# Side-chain requirements of an antibody Fv against a Rahnella stress tolerance protein

The site on this NirD/YgiW/YdeI family stress tolerance protein from Rahnella posed a mixed chemical problem. Its strands placed isoleucine and aromatic side chains among lysines and an arginine, with small residues in the adjoining loops. A binder had to cover nonpolar surface while accommodating charges and exposed backbone.

Target sequence: MVKKSALLIMLFPMFALANHSHTREVTVAQAKTLRDDARVMLTGKIISYAGDDDRYWFQDSTGKIRIDVDDDDDDDERRLIGKTVHIIGDVDKDDGRVEIDVDHVVVGN

Starting Fv: VH: QVQLQHSGGGLEQPGGSLRISCAASGFIFSKYIMSWVRQAPGKGLQWVSTIYGDSSNTHYADSVRGRFTVSRDTSKNMVYLQMNSLRVEDTALYYCVKVDVIDDFWGQGTLVTVSS VL: DIQMTQSPATLSVSPGETVTLSCRASQSVEGLLAWYRHKAGQAPMILVSGASLRASGAPARFSGSGYGTEFTLTITSLQSEDFAVYYCLQSEDDPYTFGQGTKVEVK

A model of the two together, with the target as the first chain:
């Protein structure tokens, strides 16, 4: 399953650096204060399932937040719980809840 | 390697004050939630206090809220627990904990004794 | 605060047996549940986090399951070091809270 995904992920950080003004690296606490649809990047650990499939609790030193991982690859075969990840996605505010709709995950330190 | 060194334990009288400390090394201190956990003689474990990396986000067990204050000093890699208005039931072995959900790390503990 | 209730309070068993310990939360903690083994004179040792993820230092004979309010820890083929007190811990809401413990003792 080594894919274009791994290569794409490596290239994405290079593009993110080039487009630094459009994506912000934030903490969980900071992400909760941003507007709906804000584009964010976070680093932390996936610590458990959070209800439905594709949802997890994500934690860093500032708190925890629910994430929805929208990955078209075989995410049933991926074990994210226990992993330190870099995630990129959009803030999703709905009915007083704040989540991150994640479209890119890089496993690693 | 991760190390958590305790200091500041000892004997105090009810109503008195004591500060216990935990010196951290071997990890990026600001990236981790830190906690205090205690065990009184003959009792189970009790989560006492948590401090998040931004230092202003602190939480306490009901039994110590208003009497205990947790703080951290990122420049010195220190976690502190200031214990005021001590009671006999605060007598316990106090552990400093590096919270890492999967593989947390516990110090050896420091004994606090509160008696007349 | 979320109350965590463990059962049984005490379990008397022989080495080599398989046991199941229970932990119930007063409200849903989703999967944010850990299990610890605590032997006298030592710091507690994490065995399971996220309800079912075995910690890297925990022996394979430990397994956890559950979601929401009901959780179990299963220990297959008990070893001498497993005669200890076991605690569950919820980390869904601050302050984190332990159950009161289950003592596993030799029969």
């Amino acid at each position: 399953m080594v894919k274009k995904s791994a290569l794409l992920i490596m290239l994405f950080p290079m593009f993110a650096l080039a487009n630094h003004s459009h994506t912000r690296e934030v903490t969980v606490a900071q992400a909760k204060t941003l507007r709906d649809d804000a584009r964010v990047m976070l680093t932390g650990k996936i610590i458990s399932y959070a209800g439905d499939d594709d949802r997890y609790w994500f934690q860093d030193s500032t708190g925890k937040i629910r994430i929805d991982v929208d990955d078209d690859d075989d995410d049933d075969e991926r074990r994210l719980i226990g992993k330190t990840v870099h995630i990129i996605g959009d803030v999703d505010k709905d009915d007083g809840r704040v989540e991150i709709d994640v479209d890119h995950v890089v496993v690693g330190n | 390697q991760v190390q958590l060194q305790h200091s500041g334990g000892g004997l105090e009288q009810p109503g008195g004050s004591l500060r216990i400390s935990c010196a951290a090394s071997g990890f990026i201190f600001s990236k981790y939630i830190m906690s205090w956990v205690r065990q009184a003689p003959g009792k189970g474990l009790q989560w006492v206090s948590t401090i998040y990396g931004d230092s202003s986000n602190t939480h306490y067990a009901d039994s110590v809220r208003g009497r205990f204050t947790v703080s951290r000093d990122t420049s010195k890699n220190m976690v502190y627990l200031q214990m005021n208005s001590l009671r006999v039931e605060d007598t316990a072995l106090y552990y400093c904990v590096k919270v890492d959900v999967i593989d947390d790390f516990w110090g050896q503990g420091t004994l606090v004794t509160v008696s007349s | 605060d979320i109350q965590m209730t463990q059962s049984p309070a005490t379990l008397s068993v022989s080495p080599g047996e398989t046991v199941t310990l229970s932990c119930r939360a007063s409200q849903s903690v989703e999967g944010l549940l850990a299990w610890y083994r605590h032997k006298a004179g030592q710091a507690p040792m994490i065995l399971v986090s996220g309800a079912s993820l075995r910690a890297s230092g925990a022996p394979a004979r430990f397994s956890g399951s559950g979601y929401g309010t009901e959780f179990t820890l299963t220990i297959t083929s008990l070893q001498s070091e497993d005669f200890a007190v076991y605690y569950c811990l919820q980390s869904e809401d601050d302050p984190y809270t332990f159950g009161q413990g289950t003592k596993v003792e030799v029969k």

All structures and effects on binding were computational predictions, and none was measured. Numbering is sequential along each chain, with binder residues marked VH or VL. Each mutant was compared with the parent, the best design up to that point.

## 1. VH Y52->H and VL L32->Y

Together, VH Y52->H and VL L32->Y appeared to hurt predicted binding severely. In the parent, VH Y52 in CDR-H2 lay against target S61, T62 and G63, while VL L32 in CDR-L1 touched target I47, W57 and K64. The mutant had no reliable pose, and the shrinking of one side chain could not be separated from the enlargement of the other.

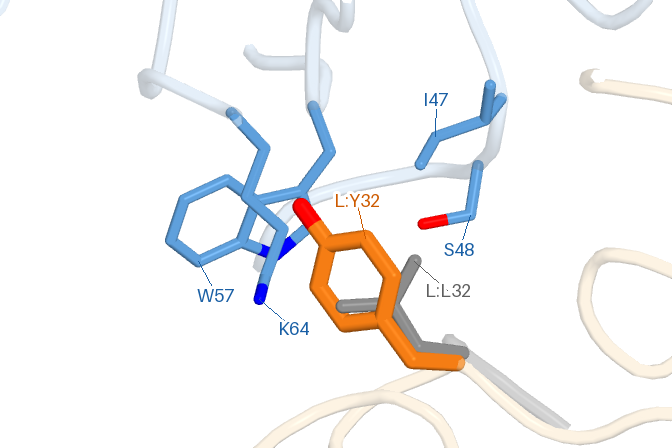
VL L32->Y, overlaid on the parent's pose near target I47, S48, W57 and K64, with the old side chain gray, the new one orange and target residues blue. Only one of the repeated predictions is pictured each time, with dashes for its possible hydrogen bonds; only those that persist from model to model count as bonds in the text.

## 2. VH I33->M

With VH I33->M, computed binding came out far weaker than the parent's. This CDR-H1 isoleucine had rested on target Q59 and S61, which methionine only grazed. A new contact between VH V101 and target Q59 did not compensate. The compact, branched side chain probably fitted better than a long, flexible one.

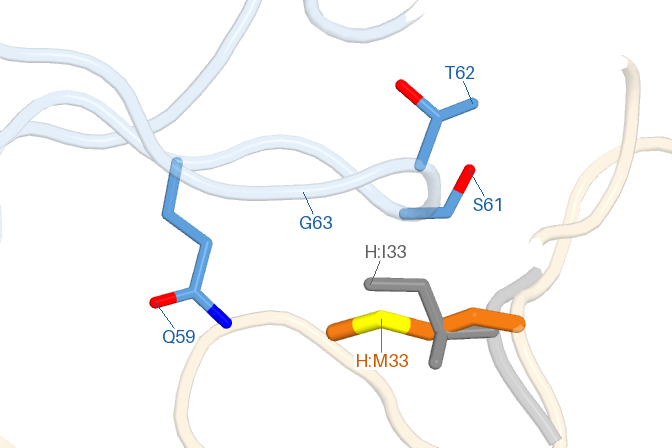
VH I33->M near target Q59, S61, T62 and G63, with the parent overlaid on the mutant's pose.

## 3. VH I102->R

For VH I102->R, predicted binding was higher. Arginine at this CDR-H3 position packed against target G82, as isoleucine had, and neighboring VH V101 now reached G82 too. No salt bridge appeared, so the gain may have reflected closer seating of the loop. The edit was carried forward.

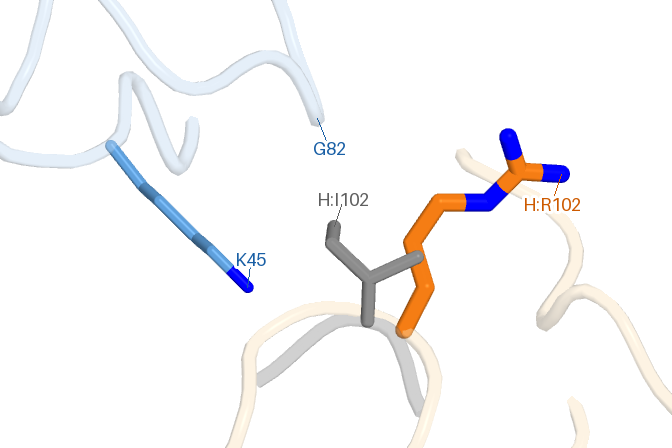
VH I102->R beside target K45 and G82.

## 4. VH Y52->N and VL G50->V

The mutant combining VH Y52->N and VL G50->V was expected to bind much more weakly than the parent. Asparagine removed the ring covering target S61 through G63. Valine added bulk in CDR-L2, where glycine had just brushed target I47 and S48. No dependable pose emerged, and either edit could have been responsible.

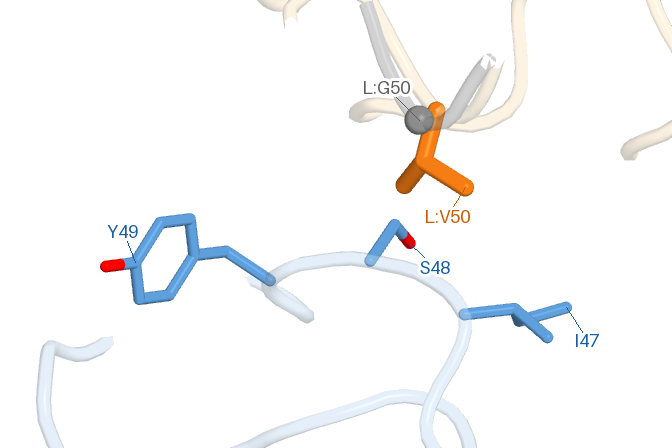
VL G50->V, overlaid on the parent's pose near target I47, S48 and Y49.

## 5. VH D104->E

VH D104->E appeared to help modelled binding. Neither acid at this CDR-H3 position touched the target consistently. Elsewhere, VH S30 lost its backbone hydrogen bond to target S61, and VL Y67 lost its packing against target G51. The contacts did not explain the improvement. The edit joined VH R102 in the parent.

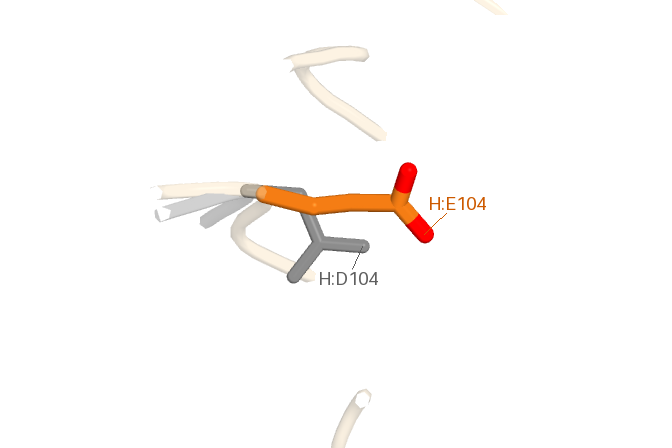
VH D104->E, with no target residue near enough to be drawn.

## 6. VH G53->Y

With VH G53->Y, predicted binding fell far below the parent's. The backbone hydrogen bond from this CDR-H2 position to the backbone of target S61 survived, and tyrosine added packing on S61, so lost contacts were not the explanation. Glycine may have permitted a loop shape that a large side chain strained.

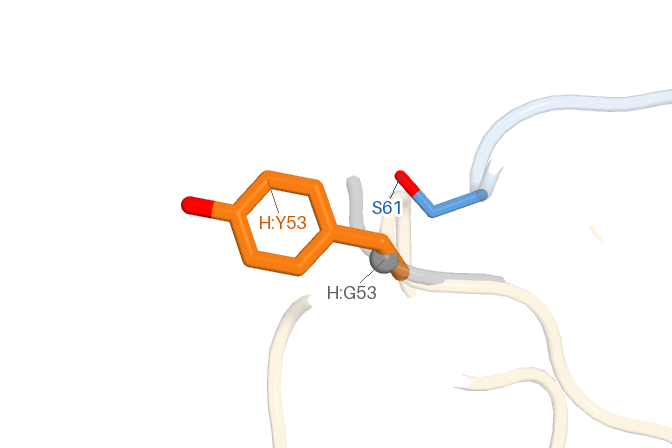
VH G53->Y beside target S61.

## 7. VH V99->Q and VL G31->Q

For VH V99->Q with VL G31->Q, computed binding was much lower. Both original residues had made only glancing contact, VH V99 in CDR-H3 with target Q59 and VL G31 in CDR-L1 with target S48 and Y49. The mutant could not be placed with confidence. One or both sites may have lacked room for glutamine.

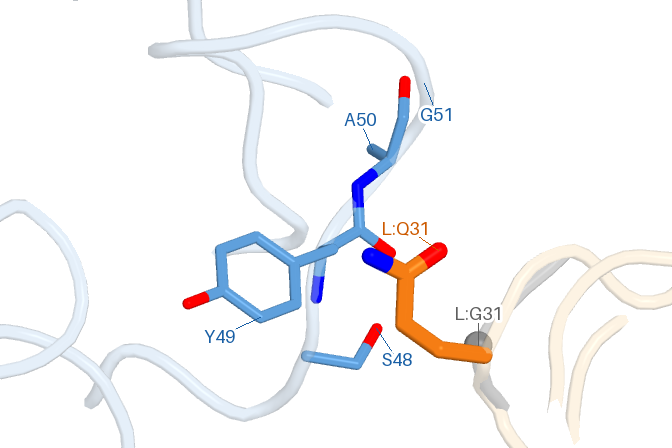
VL G31->Q, overlaid on the parent's pose near target S48, Y49, A50 and G51.

## 8. VL E30->A and VL L53->Y

The mutant carrying VL E30->A and VL L53->Y was expected to bind far more weakly than the parent. VL E30 in CDR-L1 had formed a salt bridge with target R66 and had both packed against and hydrogen-bonded to target W57. Alanine could supply neither polar interaction. In CDR-L2, tyrosine replaced a leucine resting on target I81. The pose was uncertain, and neither edit was tested alone.

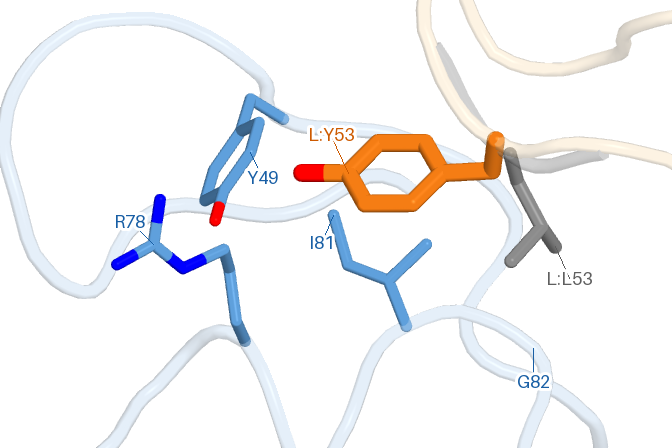
VL L53->Y, overlaid on the parent's pose near target Y49, R78, I81 and G82.

## 9. VL L53->N

VL L53->N appeared to damage predicted binding badly. Leucine had offered a hydrocarbon surface to target I81, whereas asparagine, though similar in shape, ends in a polar amide. The mutant had no trustworthy pose, which suggested that this contact depended on nonpolar character.

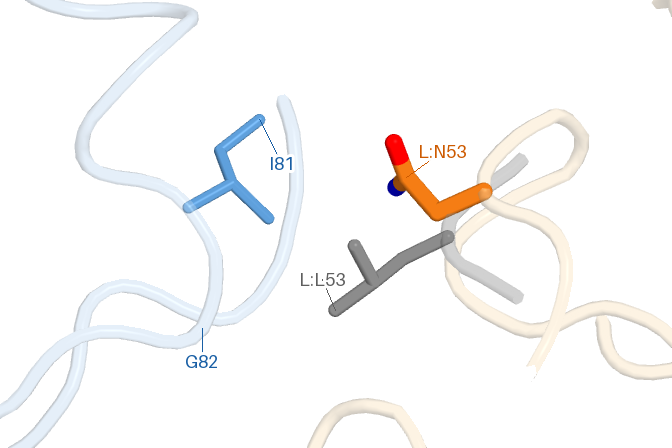
VL L53->N beside target I81 and G82.

## 10. VH Y52->S

With VH Y52->S, modelled binding came out far weaker than the parent's. Serine kept a hydroxyl but lacked the ring that had spanned target S61, T62 and G63, and no reliable pose was found. This single edit showed that replacing the tyrosine could by itself cause a large predicted loss.

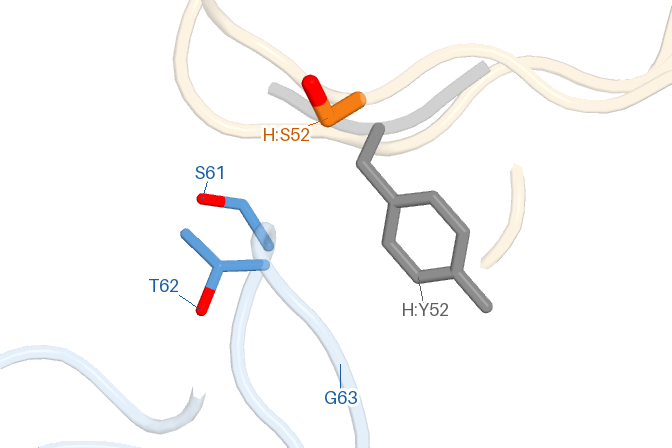
VH Y52->S, overlaid on the parent's pose near target S61, T62 and G63.

## 11. VH Y52->A

For VH Y52->A, predicted binding was much lower. The pose was again unresolved, so a small nonpolar residue served no better than a small polar one. Target S61 through G63 have little side-chain bulk and probably needed a broad, flat partner. The mutants containing histidine or asparagine here fitted that reading, although each carried a second edit.

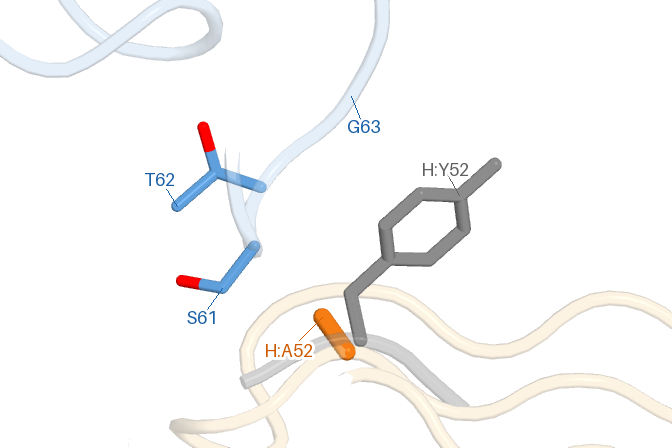
VH Y52->A, overlaid on the parent's pose near target S61, T62 and G63.

## 12. VH I33->Y and VL G31->M

The mutant with VH I33->Y and VL G31->M was expected to bind much less well than the parent. Both edits added bulk, one against target Q59 and S61, the other beside target S48 and Y49. No convincing pose remained. Crowding was plausible and consistent with the earlier edits at both positions, but could not be assigned to either.

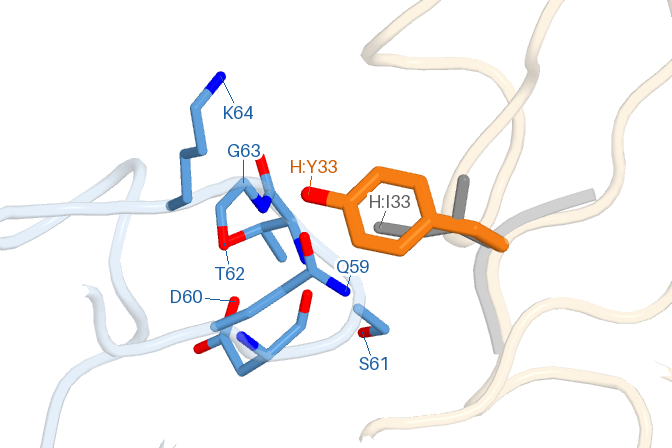
VH I33->Y, overlaid on the parent's pose near target Q59 through K64.

## 13. VL L32->D

VL L32->D appeared to reduce computed binding sharply. Leucine had nestled among target I47, W57 and K64, and the mutant gave no dependable pose. Although aspartate might have paired with the lysine, placing a charge against isoleucine and tryptophan probably cost more than such pairing could repay.

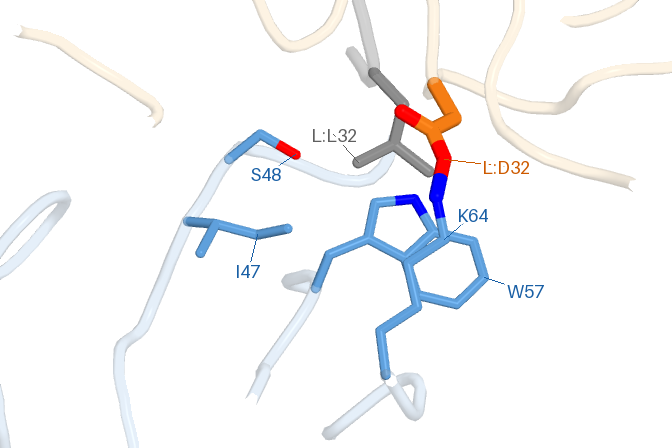
VL L32->D beside target I47, S48, W57 and K64.

## 14. VL L53->I and VL E92->Y

With VL L53->I and VL E92->Y, predicted binding came out stronger than the parent's. Isoleucine kept the contact with target I81 and extended it to I47 and G82. In CDR-L3, VL E92 had made a backbone hydrogen bond to target K64, whereas tyrosine packed on target W57 and hydrogen-bonded to R66.

Elsewhere, VH R102 exchanged its packing on target G82 for a hydrogen bond to that residue's backbone. VL L32 gained contact with target S48, and VL Y67 regained its packing on target G51. Broader nonpolar coverage may have helped, but neither edit could be credited alone. Both were carried forward.

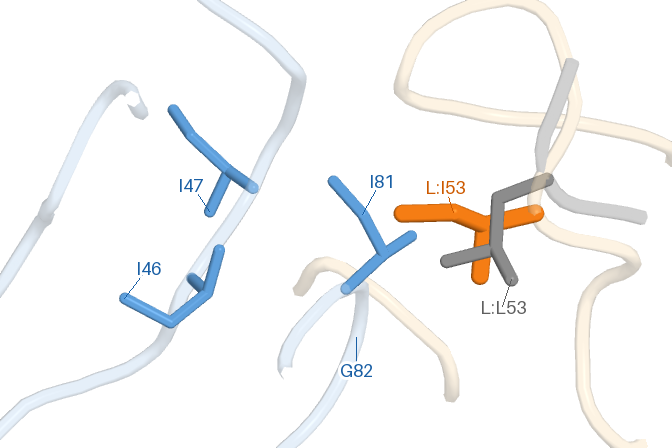
VL L53->I beside target I46, I47, I81 and G82.

## 15. VH R102->M

For VH R102->M, predicted binding was lower. Methionine could not replace arginine's hydrogen bond to the target G82 backbone and only skimmed that residue. VL L32 also lost contact with target S48, although VL Y96 gained a hydrogen bond to target K64. Together with the earlier preference over isoleucine, this suggested that a long hydrogen-bond donor suited the position. Arginine was retained.

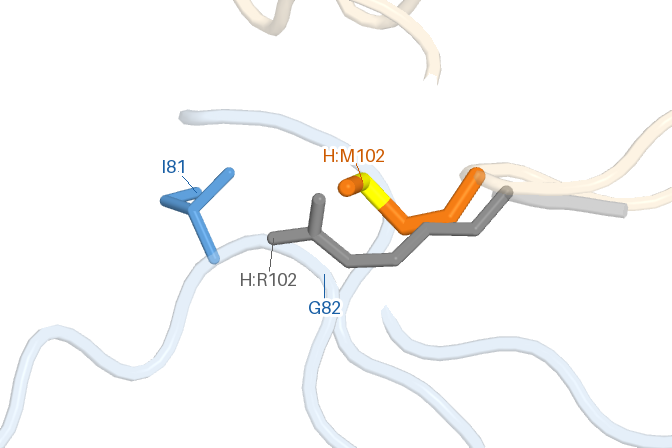
VH R102->M beside target I81 and G82.

## What the predictions favored

The best design was mutant 14, carrying VH I102->R, VH D104->E, VL L53->I and VL E92->Y. Its modelled interface was confident, and its predicted binding far exceeded that of the starting Fv.

Final Fv: VH: QVQLQHSGGGLEQPGGSLRISCAASGFIFSKYIMSWVRQAPGKGLQWVSTIYGDSSNTHYADSVRGRFTVSRDTSKNMVYLQMNSLRVEDTALYYCVKVDVRDEFWGQGTLVTVSS VL: DIQMTQSPATLSVSPGETVTLSCRASQSVEGLLAWYRHKAGQAPMILVSGASIRASGAPARFSGSGYGTEFTLTITSLQSEDFAVYYCLQSYDDPYTFGQGTKVEVK

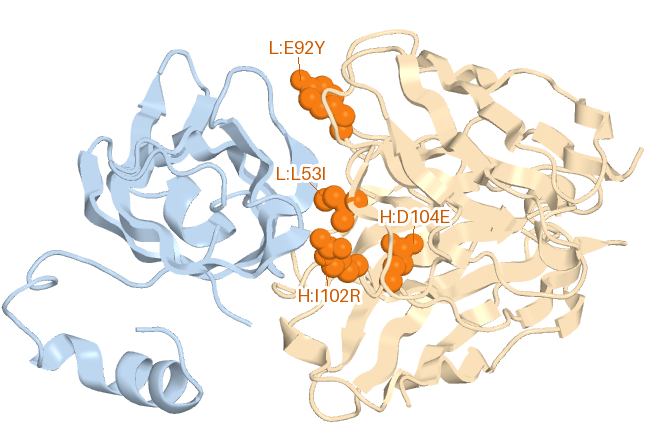
The final complex, with the target pale blue, the binder pale orange and side chains that differ from the start shown as orange spheres.

Around target Q59 through G63, the predictions favored branched VH I33, aromatic VH Y52 and glycine at VH 53. The nonpolar surface of target I47, W57 and I81 suited aliphatic VL L32 and VL I53, with VL Y92 adding a ring against W57. VH R102 supplied a donor to the target G82 backbone, and VH E104 was favored without any steady contact.

Other contacts persisted but were never tested individually. These included the salt bridges from VH D100 to target K45 and from VL E30 to target R66, the packing of VH V101 on target I47, and that of framework VL Y67 on target Y49.

The predictions argued against small residues at VH 52, methionine at VH 33 or VH 102, a bulky residue at VH 53, and charged or polar replacements at VL 32 and VL 53. Enlarging VL G31, VL G50 or VH V99 was also suspect, although that evidence came only from paired edits.